# Editing a minibinder against an ankyrin repeat-containing protein

The target is an ankyrin repeat-containing protein from Propionibacteriales.

Target sequence: MDSEELRRQVDAGNEDAADRLAALAVEQGDVDQLRELVDAGHDSAARRLTALAVERGDVDQLRWLVDAGHEHAADRLAQLAAERDDVEQLRWLVDAGNECAGAYLAHHH

Starting binder, 76 residues: SSEEEMIEELKEIIEILIEELIKMNPKGRHRARRVLKKIKKQTSPETLERILKNIVRQLEVSKKREERREEEKRRR

In silico complex, binder last:
């Protein structure tokens, strides 16, 4: 299936096509495509973008996912921030309602 | 106070837009409802504005997808 047909199937609401497009986007490093799929509500794309952002240490991309309500991304960002002892990032996550960040701050301050 | 009124207005707007987002993307309803739960105790207008912008962007993307779907049907 070529990419134009895959795109049409994604626009028609095909979840398997959306996951295939997200997997291709990861392979190509096409973050813009992943973000579009996330904004369109494809949770598989959000999981893939989260994993990619964690691999790259991309805090800005993780924050973007947190703002969209992806709690797994918030937990992964809290873990990254804890490993770095990044208190400001952890406080940002507490303000966003993340319990993992709150627990870390309570035990280390 | 004026800040407390702004916070409550932002929460009301977010709630309305989340309901529209759920109608457009029902598979995301649990995530959307989690956002509603989190904003209930939120006291930062800056955080609420950030969340609002995010929801608006999601609605814009969903509407553009619907437009592409309707255009595709007309060509066929």
């Amino acid at each position: 299936m070529d990419s134009e047909e895959l795109r049409r199937q994604v626009d028609a609401g095909n979840e398997d096509a959306a996951d295939r497009l997200a997997a291709l986007a990861v392979e190509q490093g096409d973050v813009d495509q992943l973000r579009e799929l996330v904004d369109a509500g494809h949770d598989s794309a959000a999981r893939r973008l989260t994993a990619l952002a964690v691999e790259r240490g991309d805090v800005d991309q993780l924050r973007w996912l947190v703002d969209a309500g992806h709690e797994h991304a918030a937990d992964r960002l809290a873990q990254l921030a804890a490993e770095r002892d990044d208190v400001e990032q952890l406080r940002w996550l507490v303000d966003a309602g993340n319990e993992c960040a709150g627990a870390y701050l309570a035990h280390h301050h | 106070s004026s800040e407390e009124e702004m916070i409550e207005e932002l929460k009301e707007i977010i709630e309305i837009l989340i309901e529209e987002l759920i109608k457009m993307n029902p598979k995301g309803r649990h995530r959307a409802r989690r956002v509603l739960k989190k904003i209930k105790k939120q006291t930062s207008p800056e955080t609420l504005e950030r969340i609002l912008k995010n929801i608006v962007r999601q609605l814009e993307v969903s509407k553009k997808r619907e437009e592409r779907r309707e255009e595709e049907k007309r060509r066929r």

The structures and binding effects described here, however plausible, were computed and never measured.

## K27->Y + R57->Q + S62->R + R69->K

The binder's K27 and R57 formed salt bridges with the target's E15 and D39, S62 grazed D39, and R69 hydrogen-bonded to the D11 backbone.

Predicted binding was far lower for this mutant, and the starting design remained the reference. No reliable pose emerged, though removing two bridges to acidic residues may have contributed.

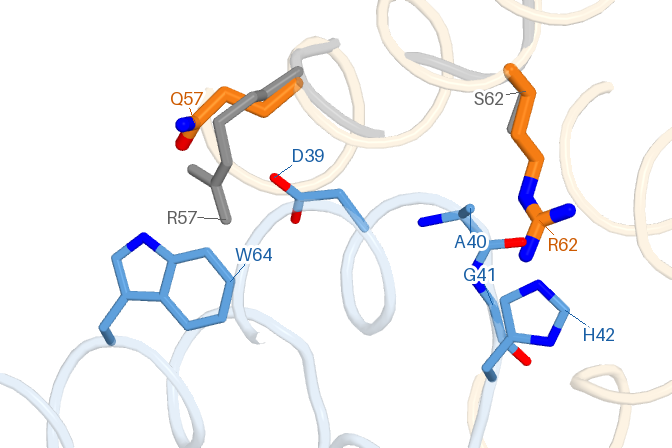
R57->Q and S62->R on the reference pose near target D39 and W64, with old side chains gray, new ones orange and target residues blue. The close-ups each come from a single predicted structure, whose polar contacts are dashed; the text goes by what most predictions agree on, which may be fewer bonds.

## Q42->V + I51->R + R76->M

The binder's loop residue Q42 hydrogen-bonded to the target's D95 backbone. I51, in helix 3, and the terminal R76 had no lasting contacts.

Predicted affinity improved greatly, and this mutant became the reference. R51 now lay against target D67, while V42 only brushed D95 and A96, and M76 stayed free. A long cation beside an aspartate is the likeliest gain, although the edits were not separated.

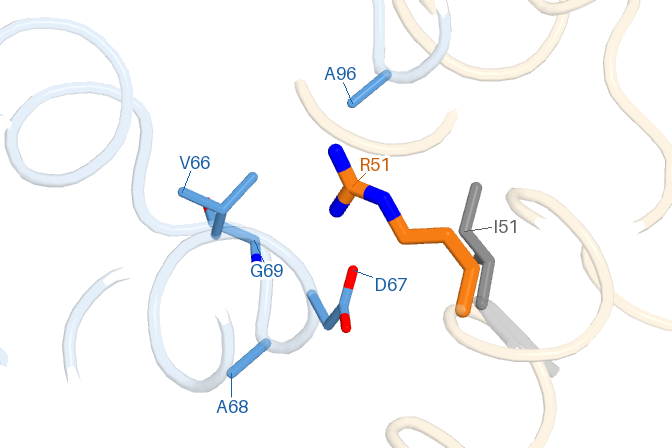
I51->R beside target V66, D67 and A96.

## V61->I + R69->Y + E72->V

Along binder helix 3, V61 sat against the target's D39 and A40, R69 held the D11 backbone, and E72 touched R8.

In the model, these edits left the binder worse at binding. I61 also reached target E36, and Y69 lay on D11 and A12, but the backbone hydrogen bond and R8 contact disappeared. The added nonpolar contact apparently could not replace them.

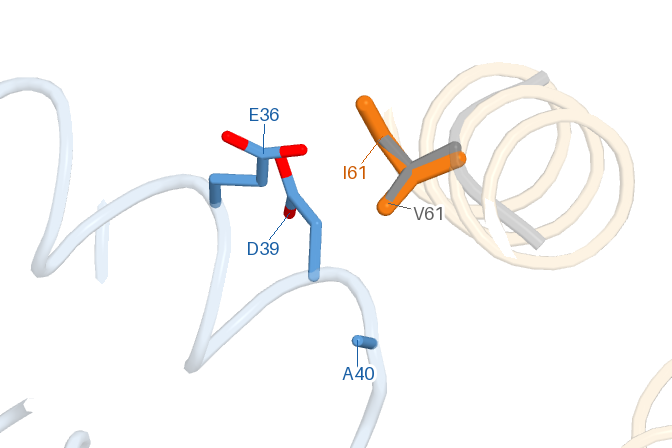
V61->I among target E36, D39 and A40.

## R31->K + K38->Q + N54->Y + R65->G

In binder helix 2, R31 and K38 paired with the target's D43 and E71. In helix 3, N54 rested on D67 and A68, while R65 bridged to D11 and hydrogen-bonded to H42.

The mutant was predicted to underperform the reference badly and had no dependable pose. Glycine is a natural suspect, since it removes all of R65's side-chain contacts and favors helices poorly.

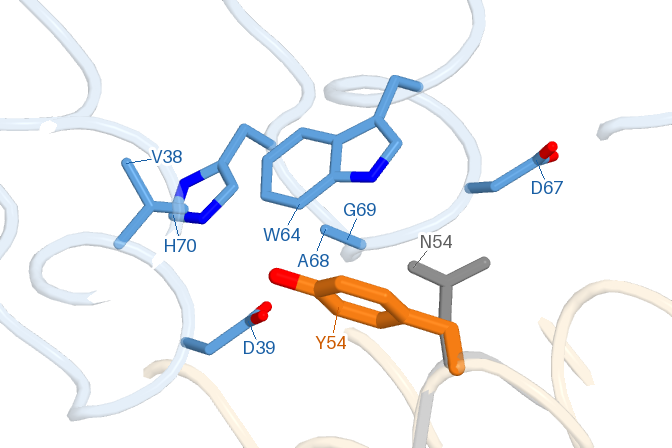
N54->Y, placed on the reference pose near target D67 and A68.

## K38->Q + S44->K + R50->M + N54->S

The binder's K38 and R50 formed salt bridges with the target's E71 and D67. Its loop residue S44 touched D95, and N54 lay against D67 and A68.

The model put affinity higher than before, and all four edits entered the reference. K44 gained a salt bridge to target D95, Q38 hydrogen-bonded to E71, S54 stayed on D67, and M50 hardly reached it. The new charge pair may have helped offset the two surrendered, but no edit can be credited alone.

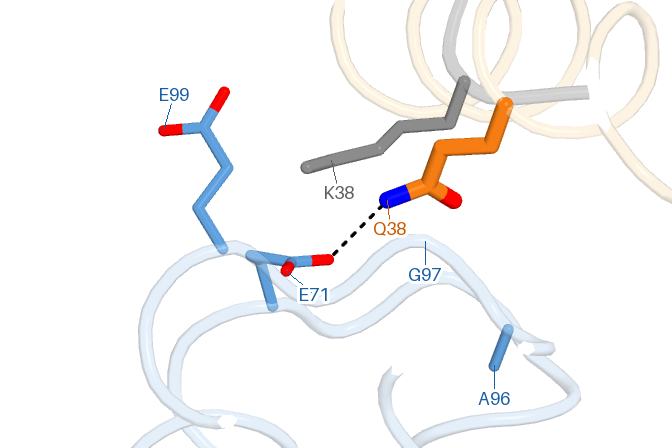
K38->Q near target E71 and G97.

## T47->A + M50->R + R57->E

In binder helix 3, T47 skimmed the target's D95 and A96, and M50 skimmed D67. R57 lay on W64 and paired with D39.

The computed effect was inconsequential, so the reference stood. A47 settled on target A96 and R50 recovered its D67 bridge, while E57 put a negative charge beside D39. Gain and penalty may have cancelled. The binder's R31 also lost its D43 bridge, so neither that pair nor R57's looked indispensable.

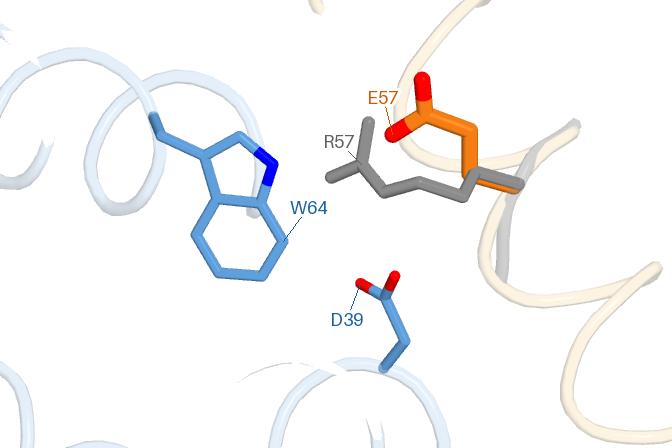
R57->E beside target D39 and W64.

## T47->P + Q58->V + V61->I

The binder's T47 lay at the edge of target D95 and A96. Q58 and V61 both contacted D39, with V61 also on A40.

Modelled binding was much lower. The binder docked differently, with P47 at target A12, V58 at A68 and I61 at G69. Proline may have disturbed helix 3, or losing the polar Q58 may have loosened the original fit.

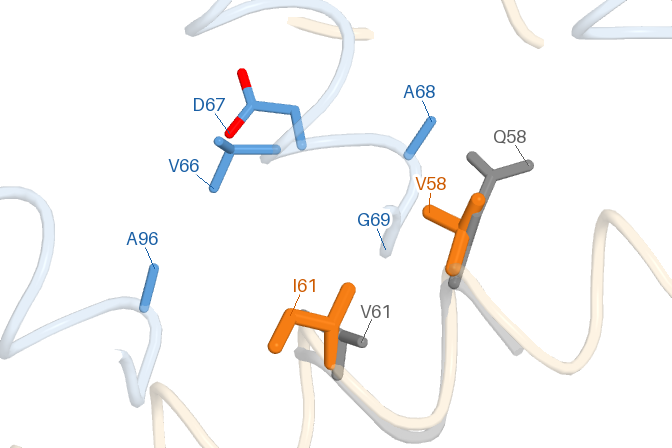
V61->I and Q58->V near target D67, A68 and G69, with the old binder laid onto the new pose.

## R31->Q + V42->A + V61->M + R68->W

The binder's R31 bridged to target D43, and R68 to D11 and E36, despite the nearby positive R7. V42 grazed D95, and V61 sat on D39 and A40.

Expected affinity was reduced. The pose shifted: Q31 hydrogen-bonded to the target's G69 backbone, M61 scarcely met D39, and A42 and W68 made no stable contact. The binder's R34 took over D43, but tryptophan could not replace R68's charge pairs, which probably mattered.

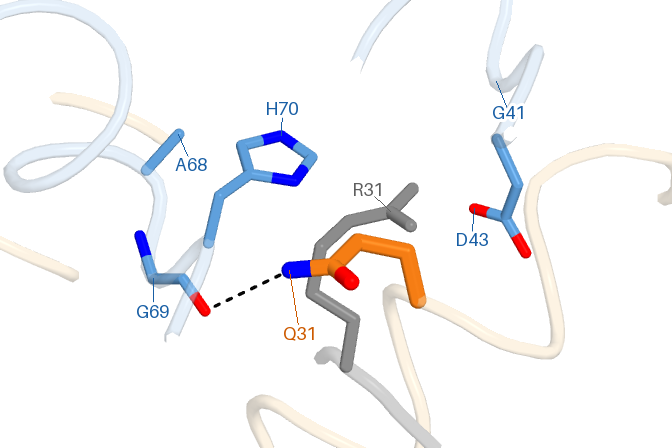
R31->Q near target D43, G69 and H70.

## Q38->N + R51->K + R65->W + R68->N

The binder's Q38 hydrogen-bonded to target E71, and R51 now held the V66 and A96 backbones. R65 and R68 both paired with D11, and R68 also with E36.

These edits appeared to leave the modelled binder far worse at binding. W65 spread across target R7, V10, E36, L37 and A40, yet both D11 bridges were gone and N68 hardly made contact. N38 lost E71, and K51 lost the backbone bonds. Broad aromatic packing seemed a poor substitute for these polar interactions.

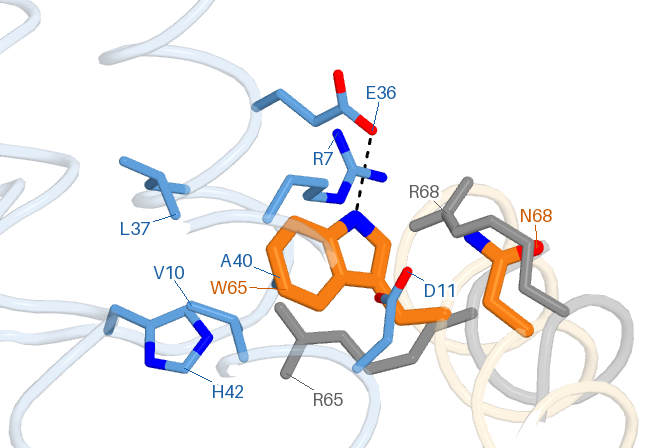
R65->W and R68->N around target V10, D11 and E36.

## V42->I + S54->Y + Q58->V + E60->V

The binder's V42 brushed target D95, S54 and Q58 lay against D67 and D39, and E60 had no regular partner.

This mutant fell far behind the reference in the prediction, with no credible pose. As in the earlier Y54 mutant, a large ring may have crowded the surface around target D67, though other edits accompanied it both times.

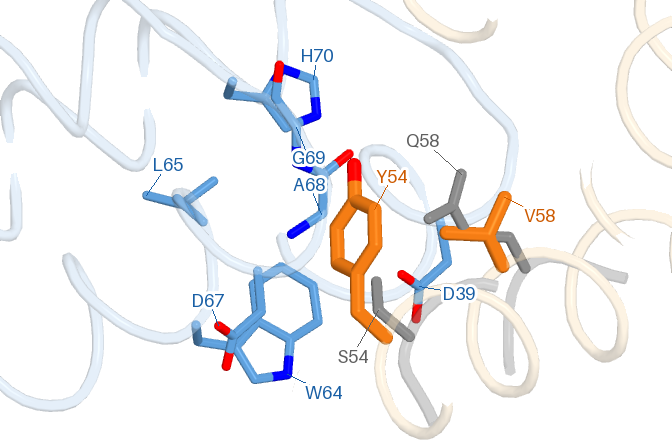
S54->Y and Q58->V, placed on the reference pose near target D39 and D67.

## R51->M + R57->I + R65->G + R68->K

All four arginines lay on binder helix 3. R51 bonded to the target's V66 and A96 backbones, R57 paired with D39, and R65 and R68 shared D11.

The model suggested affinity far below the reference and could not place the binder with confidence. Stripping three positive charges from a helix facing so many acidic residues is a plausible cause.

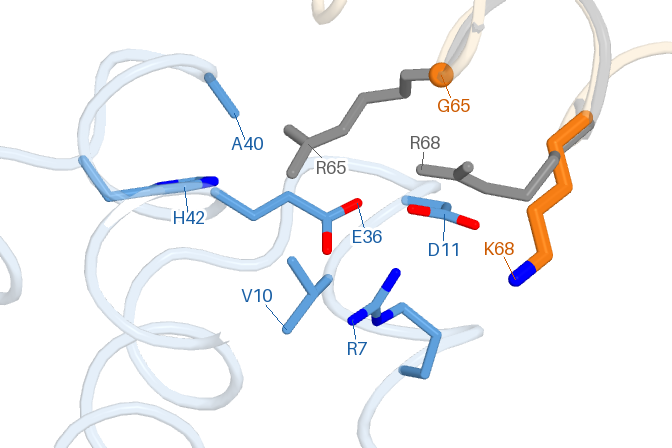
R65->G and R68->K, placed on the reference pose near target D11, E36 and H42.

## E9->A + R31->Q + V42->I + V61->I

The binder's E9, in helix 1, had no steady target contact. R31 paired with target D43, V42 grazed D95, and V61 touched D39 and A40.

The computed verdict was detrimental. Q31 again traded the salt bridge for the target's G69 backbone, I61 reached E36, and A9 and I42 added nothing. Binder R34 and S54 left target E71 and D67, so several small losses may have accumulated.

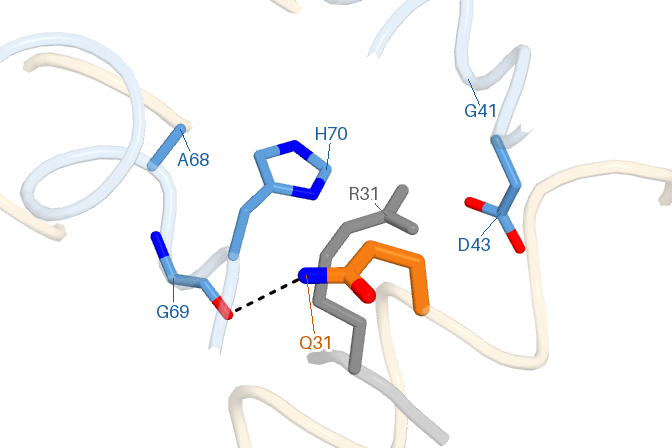
R31->Q beside target D43, G69 and H70.

## I16->A + R34->K + R51->M + R57->I

The binder's I16, in helix 1, made no lasting target contact. R34 rested on target E71, R51 held the V66 and A96 backbones, and R57 engaged D39 and W64.

Predicted binding was far lower, with no trustworthy pose. Methionine and isoleucine cannot reproduce arginine's side-chain hydrogen bonds, which may explain a drop even with binder R65 intact. A16 could also have weakened the binder's own packing.

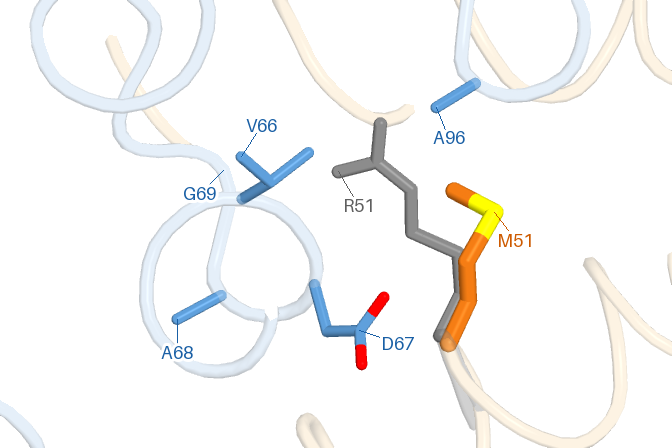
R51->M, placed on the reference pose near target V66, D67 and A96.

## R31->Q + R51->Y + Q58->Y + R65->G

The binder's R31 and R65 bridged to target D43 and D11, R51 bonded to the V66 and A96 backbones, and Q58 touched D39.

Modelled affinity was sharply reduced. As with every G65 mutant, no convincing pose was found. Removing arginines at three separate sites probably left too little to orient the binder.

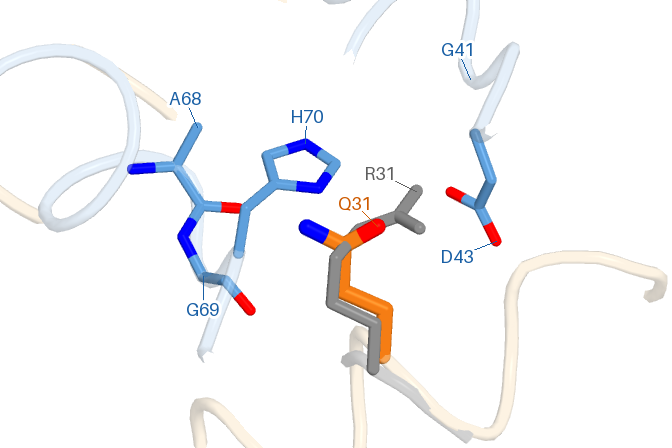
R31->Q, placed on the reference pose near target D43 and H70.

## Q38->M + Q58->L + R68->Q + R69->Y

The binder's Q38 hydrogen-bonded to target E71 and Q58 met D39. R68 paired with D11 and E36, and R69 held the D11 backbone.

In the model, the binder became much worse at binding and lacked a reliable pose. Greasier, uncharged side chains presumably suited these carboxylates poorly.

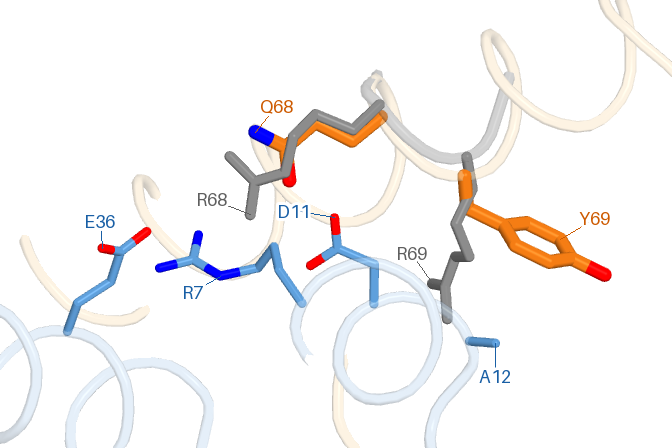
R68->Q and R69->Y, placed on the reference pose near target D11 and E36.

## R31->N + R34->Y + V61->S + E72->A

The binder's R31 paired with target D43, R34 lay on E71, V61 covered D39 and A40, and E72 just reached R8.

The mutant was predicted to underperform the reference by a wide margin. N31 hydrogen-bonded to target H70 and Y34 lay on G69 and E71, but S61 kept only D39 and A72 touched nothing. The D43 bridge vanished, as did the unedited R65's bridge to D11, suggesting a loosened fit across both helices.

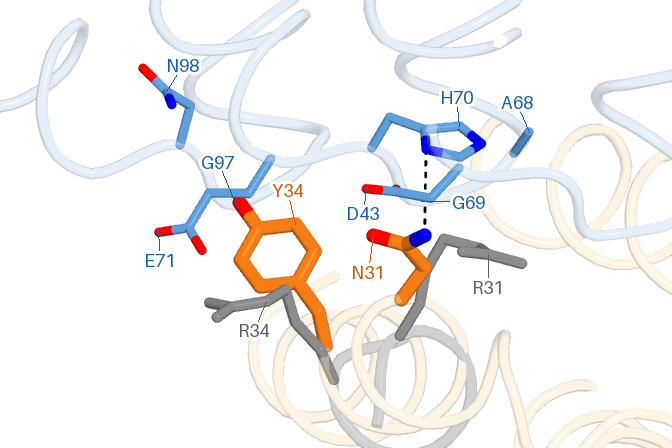
R31->N and R34->Y near target D43, H70 and E71.

## What the predictions favor

The best design carried Q42->V + I51->R + R76->M and K38->Q + S44->K + R50->M + N54->S. Its predicted binding was far better than the start's, with a confidently modelled interface.

Final binder: SSEEEMIEELKEIIEILIEELIKMNPKGRHRARRVLKQIKKVTKPETLEMRLKSIVRQLEVSKKREERREEEKRRM

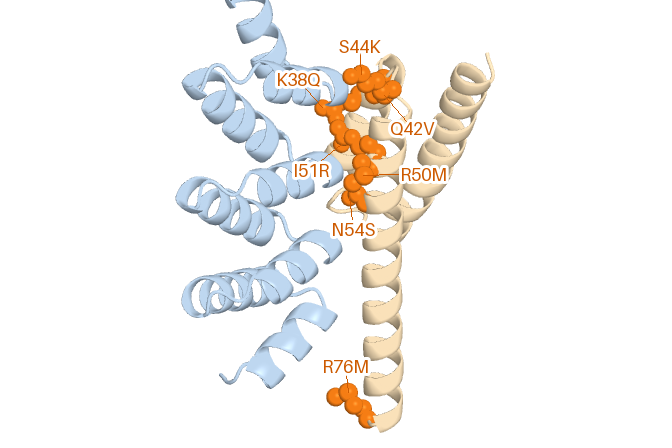
The final complex, with the target pale blue, the binder pale orange and side chains that differ from the start as orange spheres.

The predictions favored long, positive side chains facing this acidic surface. Binder helix 3 carried most of the interface: R65, R68 and R69 gathered around target D11, and R51 held the V66 and A96 backbones. R57 paired with D39, though reversing its charge was tolerated when R50 returned alongside A47. Outside that helix, binder R31 met target D43, R34 and the polar Q38 met E71, and K44 met D95.

Between the charges, the model preferred modest side chains: serine at binder position 54, glutamine at 58 and valine at 61. It disfavored mutants with tyrosine at 54, larger or smaller residues at 61, proline at 47, or replacements for R31, R51, R65, R68 or R69. Since edits always came in groups, these preferences are inferences, and the clearest is to avoid trading several polar contacts for hydrophobic bulk.